# Designing an antibody Fv against virulence-associated protein D

Target, virulence-associated protein D from Neisseriaceae: MYGITFELDKSDLQMFYSQGASEAYAEIAQILQPFGFTGVGNTYLCKQGNLANMMAAVEALKKQSWFSSSVRNMETFRVAEWVDLTDFVRA

Starting Fv, numbered sequentially along each chain: VH: EVQLVESGGGLVQPGGSLRLSCAASGFTFSSYDMHWVRQAPGKGLEWVAGINIKVGATYYADSVKGRFTISADTSKNTAYLQMNSLRAEDTAVYYCARGEKKNAPLFAYWGQGTLVTVSS VL: DIQMTQSPSSLSASVGDRVTITCRASQDINNRLAWYQQKPGKAPKLLISWKNKLESGVPSRFSGSGSGTDFTLTISSLQPEDFATYYCQQISSKVITFGQGTKVEIK

Predicted complex (target, then binder):
Amino acid sequence: MYGITFELDKSDLQMFYSQGASEAYAEIAQILQPFGFTGVGNTYLCKQGNLANMMAAVEALKKQSWFSSSVRNMETFRVAEWVDLTDFVRA
Amino acid sequence: EVQLVESGGGLVQPGGSLRLSCAASGFTFSSYDMHWVRQAPGKGLEWVAGINIKVGATYYADSVKGRFTISADTSKNTAYLQMNSLRAEDTAVYYCARGEKKNAPLFAYWGQGTLVTVSS
Amino acid sequence: DIQMTQSPSSLSASVGDRVTITCRASQDINNRLAWYQQKPGKAPKLLISWKNKLESGVPSRFSGSGSGTDFTLTISSLQPEDFATYYCQQISSKVITFGQGTKVEIK
Repeated sequence: MYGITFELDKSDLQMFYSQGASEAYAEIAQILQPFGFTGVGNTYLCKQGNLANMMAAVEALKKQSWFSSSVRNMETFRVAEWVDLTDFVRA
Repeated sequence: EVQLVESGGGLVQPGGSLRLSCAASGFTFSSYDMHWVRQAPGKGLEWVAGINIKVGATYYADSVKGRFTISADTSKNTAYLQMNSLRAEDTAVYYCARGEKKNAPLFAYWGQGTLVTVSS
Repeated sequence: DIQMTQSPSSLSASVGDRVTITCRASQDINNRLAWYQQKPGKAPKLLISWKNKLESGVPSRFSGSGSGTDFTLTISSLQPEDFATYYCQQISSKVITFGQGTKVEIK
């Protein structure tokens, strides 16, 4: 399981993207969705993806000039363990 | 059709003020950035100011910062450039230009320009 | 600010000539470069974005190339309507800058 996290510079985003930040994050979600990435805000996970799939998703974001111009940092990570604790905490 | 029409240029004395207007039509005005680019007689292009209309953020070249103010009125589909403390070196044709949605600093659409002359 | 230096400042050419204009940035702009054409008394026209992407309606005789700090606009076979001044533009920084222009004249 691979994850992607990033930060956008607000000032750069306003300069390079003609719409608001909410539209930018919605577009990022749309770009990542075909690669199986889902997430909240600036962090996305793909449960059934490999390294090649994660790099393809990153390349799709890199192709967006407004994203490349606005990103402050971007990292990937592997999730060693993922456990659903919902039923445990409900008990 | 996208159209941009500048107005408000003219002759003004040094230290004076002038307001330029850019009337826009043929597109959803609030979805694009608007910019002013000037060209002194016989000289090259110089970017002056830009506005992200959706969020209201403004940007200025150092040569005009503190003297010029870019603004927009979405009810009139019009961008403005308020020019204060004008100097002889501000003499130029002033163009308004529309940025792109996803490449905001690229100018595919320009107005015809309006001449501002700053002279005694 | 990123300074853009065009060369040559002017050139004379005949219809059918291959014309090459260069633009150098004071620092790496990562292909964030556009080219504009301007005819006397007219507003600039966007020709090429992202170093080499031809804008809609622009003839295929126009092309762009380069990387890093050095960029080139090429007109493969100059036509009568191509006599104009050409400007490069960087969009890598928050302060937008243009080259000083290259005037292409009839020989």

All structures and binding effects described here come from computation and have not been measured experimentally.

## Around target residues 11–19

Round 1. What happens with VH S31->G in CDR-H1 and VH P105->G in CDR-H3?

Prediction: The pair comes out behind the starting design. VH S31 only grazes target S18 and Q19, while VH P105 rests against target F16. The variant cannot be placed reliably. Glycine removes side-chain surface and loosens loops, which may matter at either site.

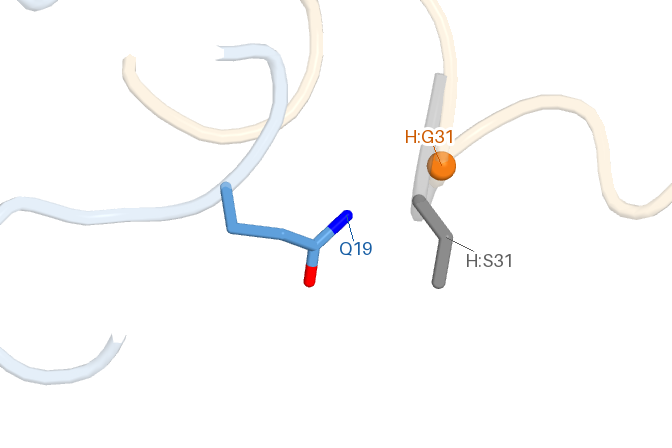
VH S31->G near target Q19, with the old side chain in gray, the new in orange and target residues in blue. Only one of the repeated predictions is pictured each time, with dashes for its possible hydrogen bonds; only those that persist from model to model count as bonds in the text.

Round 2. How does VH Y32->E in CDR-H1 fare?

Prediction: It is predicted to bind worse, with an uncertain binding geometry. The tyrosine hardly reaches target S18, so direct contacts explain little. Its ring may support the loop instead.

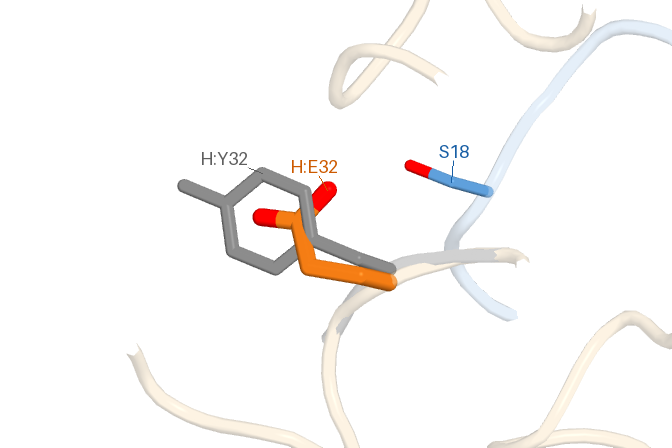
VH Y32->E beside target S18.

Round 3. What about VH D33->S in CDR-H1 with VH Y59->H in CDR-H2?

Prediction: The score is essentially level. Serine loses the aspartate's hydrogen bond to target S18. Histidine still lies against target Q14 and M15 but lacks tyrosine's bonds to the target S11 and M15 backbone. New contacts from VH H35 and P105 to target M15 may compensate. The start remains the current lead.

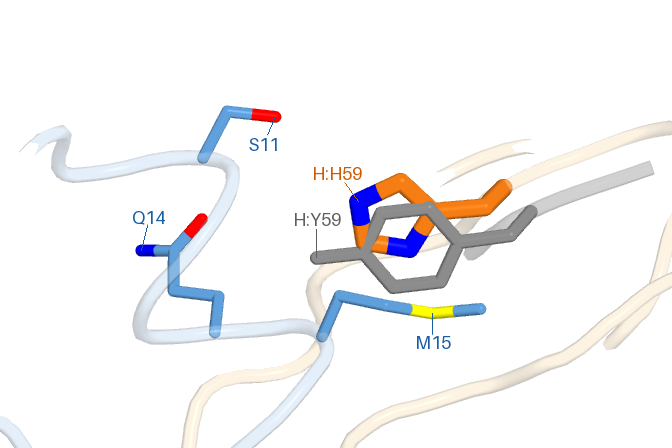
VH Y59->H with target S11, Q14 and M15.

Round 4. What does VL S93->Y do in CDR-L3?

Prediction: This edit is inferior by the score. The serine just brushes target F16, and the tyrosine variant finds no dependable placement. The large ring may be hard to accommodate.

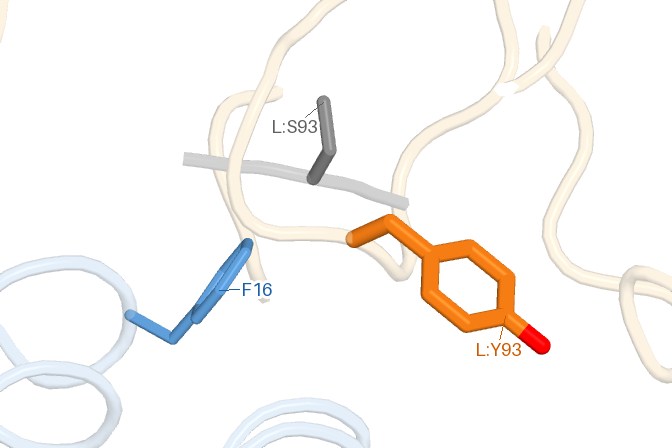
VL S93->Y near target F16.

## CDR-H2 and the other contact loops

Round 5. What follows from VH K54->W in CDR-H2 and VL R32->K in CDR-L1?

Prediction: Together they come out ahead and enter the current lead. VH K54 touches target Q19 and forms a salt bridge with target E23; tryptophan trades that charge pair for a broad surface against both. In VL, arginine contacts target S68 and hydrogen-bonds to target S69, and lysine reverses those roles. VH N52 also gains a bond to the target Q19 backbone. Either edit could supply the benefit.

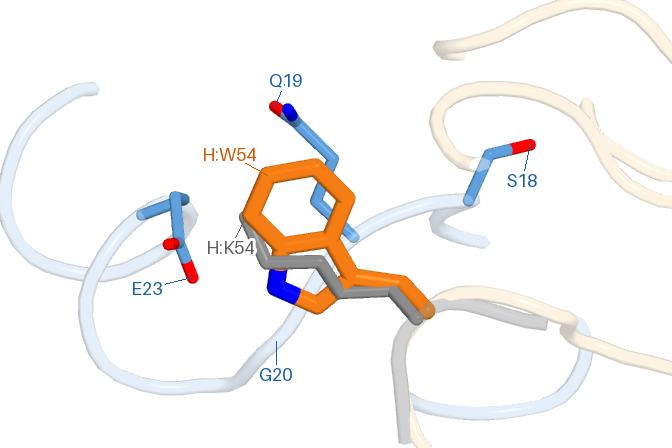
VH K54->W with target S18, Q19, G20 and E23.

Round 6. How does VH N52->D in CDR-H2 compare with the current lead?

Prediction: It is predicted to bind far worse, and its position on the target is unresolved. Asparagine hydrogen-bonds to the backbone of target Q14, Y17 and Q19. Aspartate has a similar shape but cannot donate hydrogen bonds, and its charge would probably be unwelcome near backbone carbonyls.

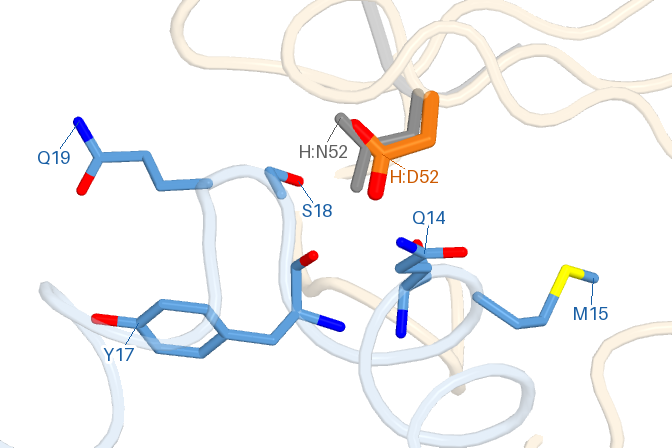
VH N52->D, overlaid on the earlier design's pose, with target Q14, M15, Y17, S18 and Q19.

Round 7. What is the effect of VH Y59->V?

Prediction: The design falls far behind, with no trustworthy model of the complex. Short, branched valine probably cannot cover target Q14 and M15 as tyrosine does. Histidine's showing in round 3 suggests that the ring matters more than the hydroxyl.

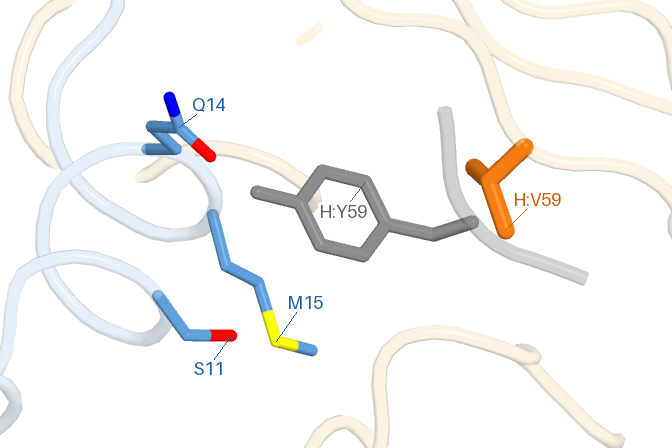
VH Y59->V with target S11, Q14 and M15.

Round 8. And VH D33->H?

Prediction: Histidine is superior by the score and joins the current lead. Aspartate engages only target S18. The imidazole ring nestles against target M15, Y17 and S18 and hydrogen-bonds to the target Q14 and Y17 backbone. This wider fit apparently outweighs lost contacts between VH E100 and target S18, and between VH K102 and target W66.

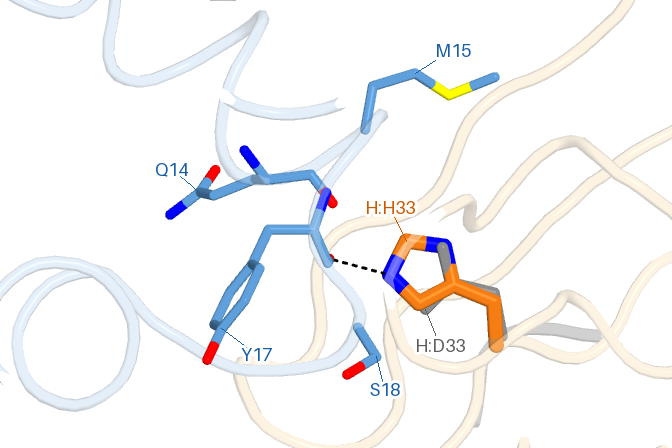
VH D33->H with target Q14, M15, Y17 and S18.

Round 9. What does VH Y59->F do?

Prediction: It is predicted to bind better, so the current lead adopts it. By now the tyrosine engages only target M15, through side-chain contact and a backbone hydrogen bond. Phenylalanine gives up the bond but covers both target Q14 and M15. With histidine and valine, this points to a flat aromatic surface as the useful feature.

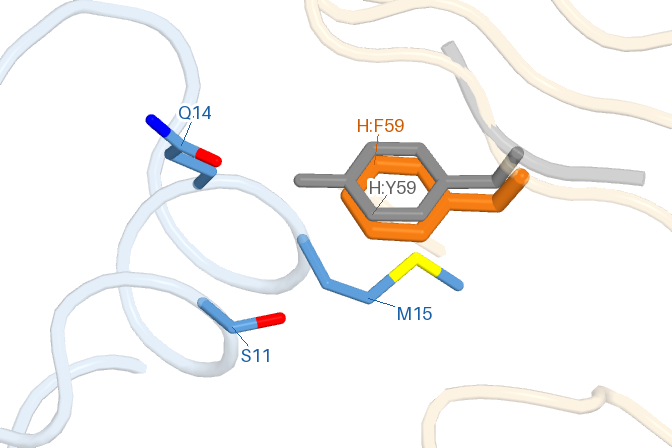
VH Y59->F with target S11, Q14 and M15.

## CDR-H3 and VL along the target surface

Round 10. How do VH K102->Y and VL S93->K fare together?

Prediction: They make little difference, and neither is kept. VH K102 forms a salt bridge with target E27 and a backbone hydrogen bond to target S65. Tyrosine instead hydrogen-bonds to target E27 and leans on target Y17, E27 and W66, perhaps an even trade. VL K93, like serine, only skims target F16.

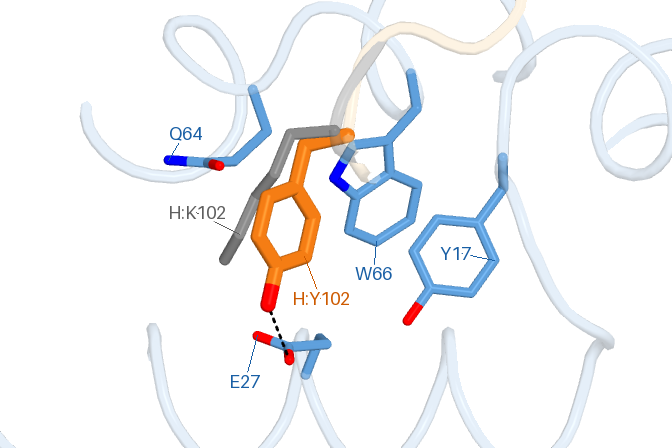
VH K102->Y with target Y17, E27, Q64 and W66.

Round 11. What about VL K94->H in CDR-L3?

Prediction: Modelled binding is about the same, and lysine stays. Both residues touch target S11 and M15. Histidine replaces the salt bridge to target D12 with a hydrogen bond and also reaches target F16. A polar partner for target D12 may suffice without a full charge.

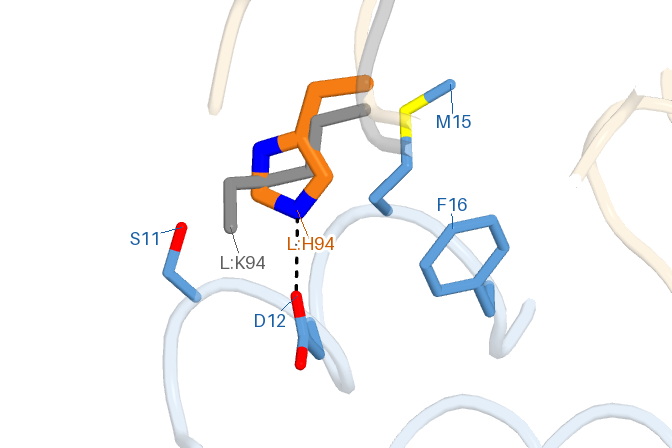
VL K94->H with target S11, D12, M15 and F16.

Round 12. What comes of VH S31->T with VL W50->Q in CDR-L2?

Prediction: This pair comes out ahead and is carried forward. Threonine, with its extra methyl group, makes firm contact with target Q19, which serine scarcely reaches. VL W50 rests on target S65, whereas glutamine hydrogen-bonds to it, plausibly suiting that small polar residue. Meanwhile VH K102 loses its bond to target S65. The edits' separate contributions are unknown.

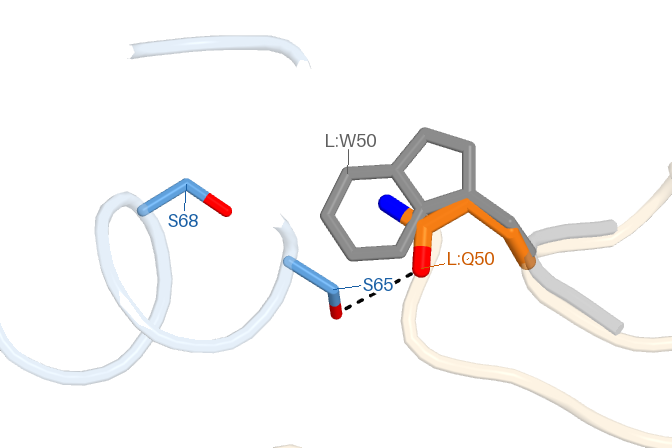
VL W50->Q with target S65 and S68.

Round 13. What happens with VH P105->A and VL S92->E in CDR-L3?

Prediction: The combination is predicted to bind better and becomes the current lead. Alanine keeps proline's contact with target F16 but loses target M15. VL residue 92 stays at the fringe of target F16. The gains appear elsewhere: VH N103 meets target F16 and bonds to the target S65 backbone, and VH H33 bonds to the target S18 backbone. The loops may settle differently, though neither edit can be credited alone.

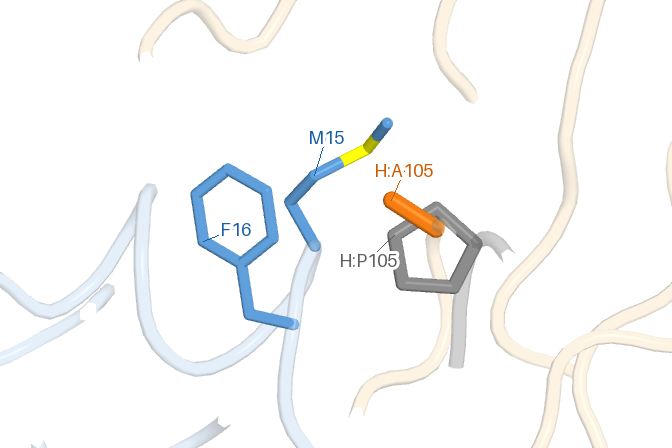
VH P105->A with target M15 and F16.

## VH against target residues 14–23 and 65–69

Round 14. How does VH N52->G fare?

Prediction: It is greatly inferior by the score. Glycine loses asparagine's bonds to the target backbone and holds no lasting contact. VH H33 also loses its grip on target M15 and the target S18 backbone. New bonds from the VH T31 and K101 backbone to target S18 apparently cannot compensate.

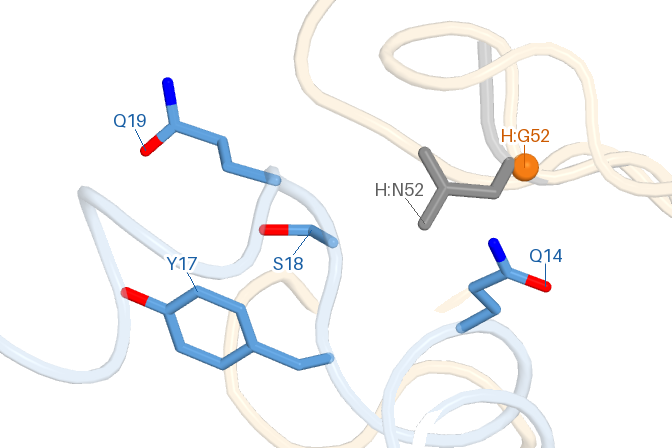
VH N52->G with target Q14, Y17, S18 and Q19.

Round 15. And VH N52->F?

Prediction: The variant lands far behind and has no reliable docked position. Phenylalanine is bulky and cannot make asparagine's side-chain hydrogen bonds. Since aspartate and glycine also fare badly, the site seems to need a compact, neutral donor.

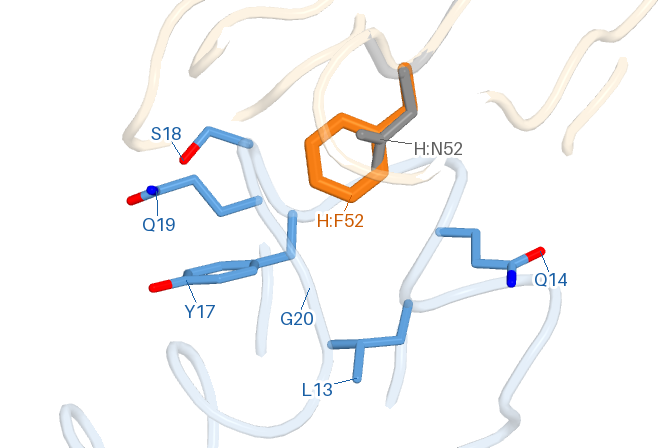
VH N52->F, overlaid on the earlier design's pose, with target L13, Q14, Y17, S18, Q19 and G20.

Round 16. What do VH T31->Q and VH N103->R do?

Prediction: They are predicted to bind much worse. Glutamine loses threonine's close contact with target Q19. VH N103 fits against target F16 and S65 and hydrogen-bonds to target S65 and S69, while arginine only grazes F16 and S65. The backbone bond between VH K102 and target W66 also disappears. Longer side chains may fit poorly at either site.

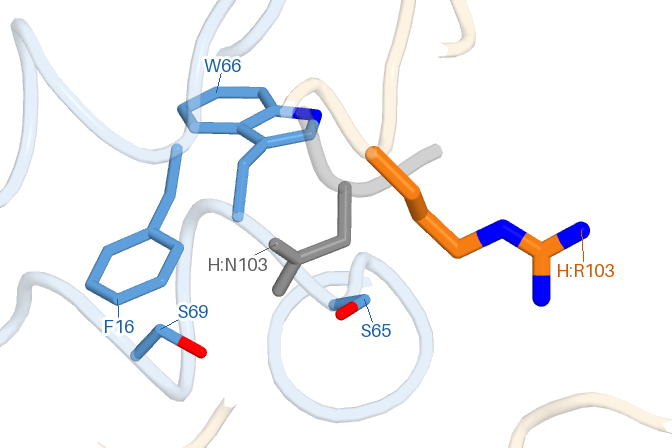
VH N103->R with target F16, S65, W66 and S69.

Round 17. What about VH W54->K with VL I96->F in CDR-L3?

Prediction: The pair comes out behind. Lysine restores the salt bridge to target E23 in place of tryptophan's ring contact and hydrogen bond. Phenylalanine keeps isoleucine's contact with target M15 and adds target F16. However, VH N52 and H33 lose their bonds to the target Q19 and S18 backbone, respectively. With round 5, this suggests that tryptophan helps, although it is never tested alone.

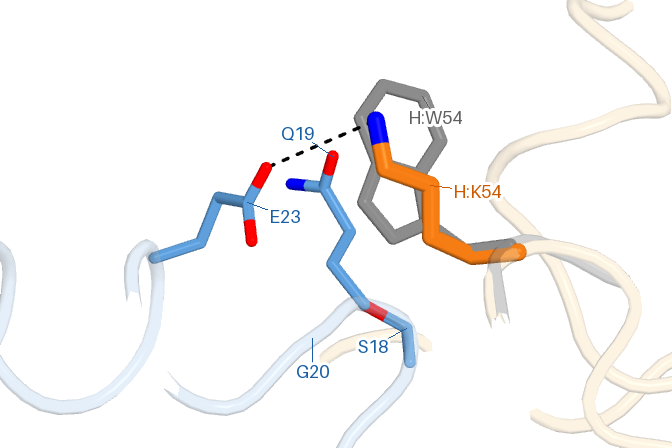
VH W54->K with target S18, Q19, G20 and E23.

## What the target wants

The best design comes from round 13. It carries VH S31->T, D33->H, K54->W, Y59->F and P105->A, plus VL R32->K, W50->Q and S92->E. It is predicted to bind far better than the start, with a confidently modelled interface.

Final Fv: VH: EVQLVESGGGLVQPGGSLRLSCAASGFTFSTYHMHWVRQAPGKGLEWVAGINIWVGATFYADSVKGRFTISADTSKNTAYLQMNSLRAEDTAVYYCARGEKKNAALFAYWGQGTLVTVSS VL: DIQMTQSPSSLSASVGDRVTITCRASQDINNKLAWYQQKPGKAPKLLISQKNKLESGVPSRFSGSGSGTDFTLTISSLQPEDFATYYCQQIESKVITFGQGTKVEIK

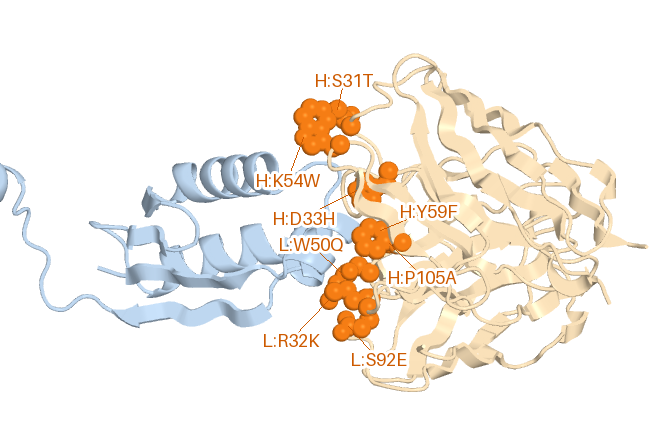
The final complex, with the target in pale blue, the binder in pale orange and side chains that differ from the start as orange spheres.

Above all, the predictions favor a close fit to target residues 14–19: asparagine at VH 52 and histidine at VH 33 to hydrogen-bond with the backbone, and an aromatic ring at VH 59, preferably phenylalanine, over target Q14 and M15.

Paired edits give more tentative support to threonine at VH 31 and tryptophan at VH 54 around target Q19, alanine at VH 105 beside target F16, and polar residues at VH 103, VL 32 and VL 50 facing target S65, S68 and S69. Lysine or histidine at VL 94 suits target D12.

The predictions argue against removing the amide at VH 52 or the ring at VH 59, and against glutamate at VH 32 or tyrosine at VL 93. They also disfavor glycines at VH 31 and 105 together, and long side chains at VH 31 and 103 together.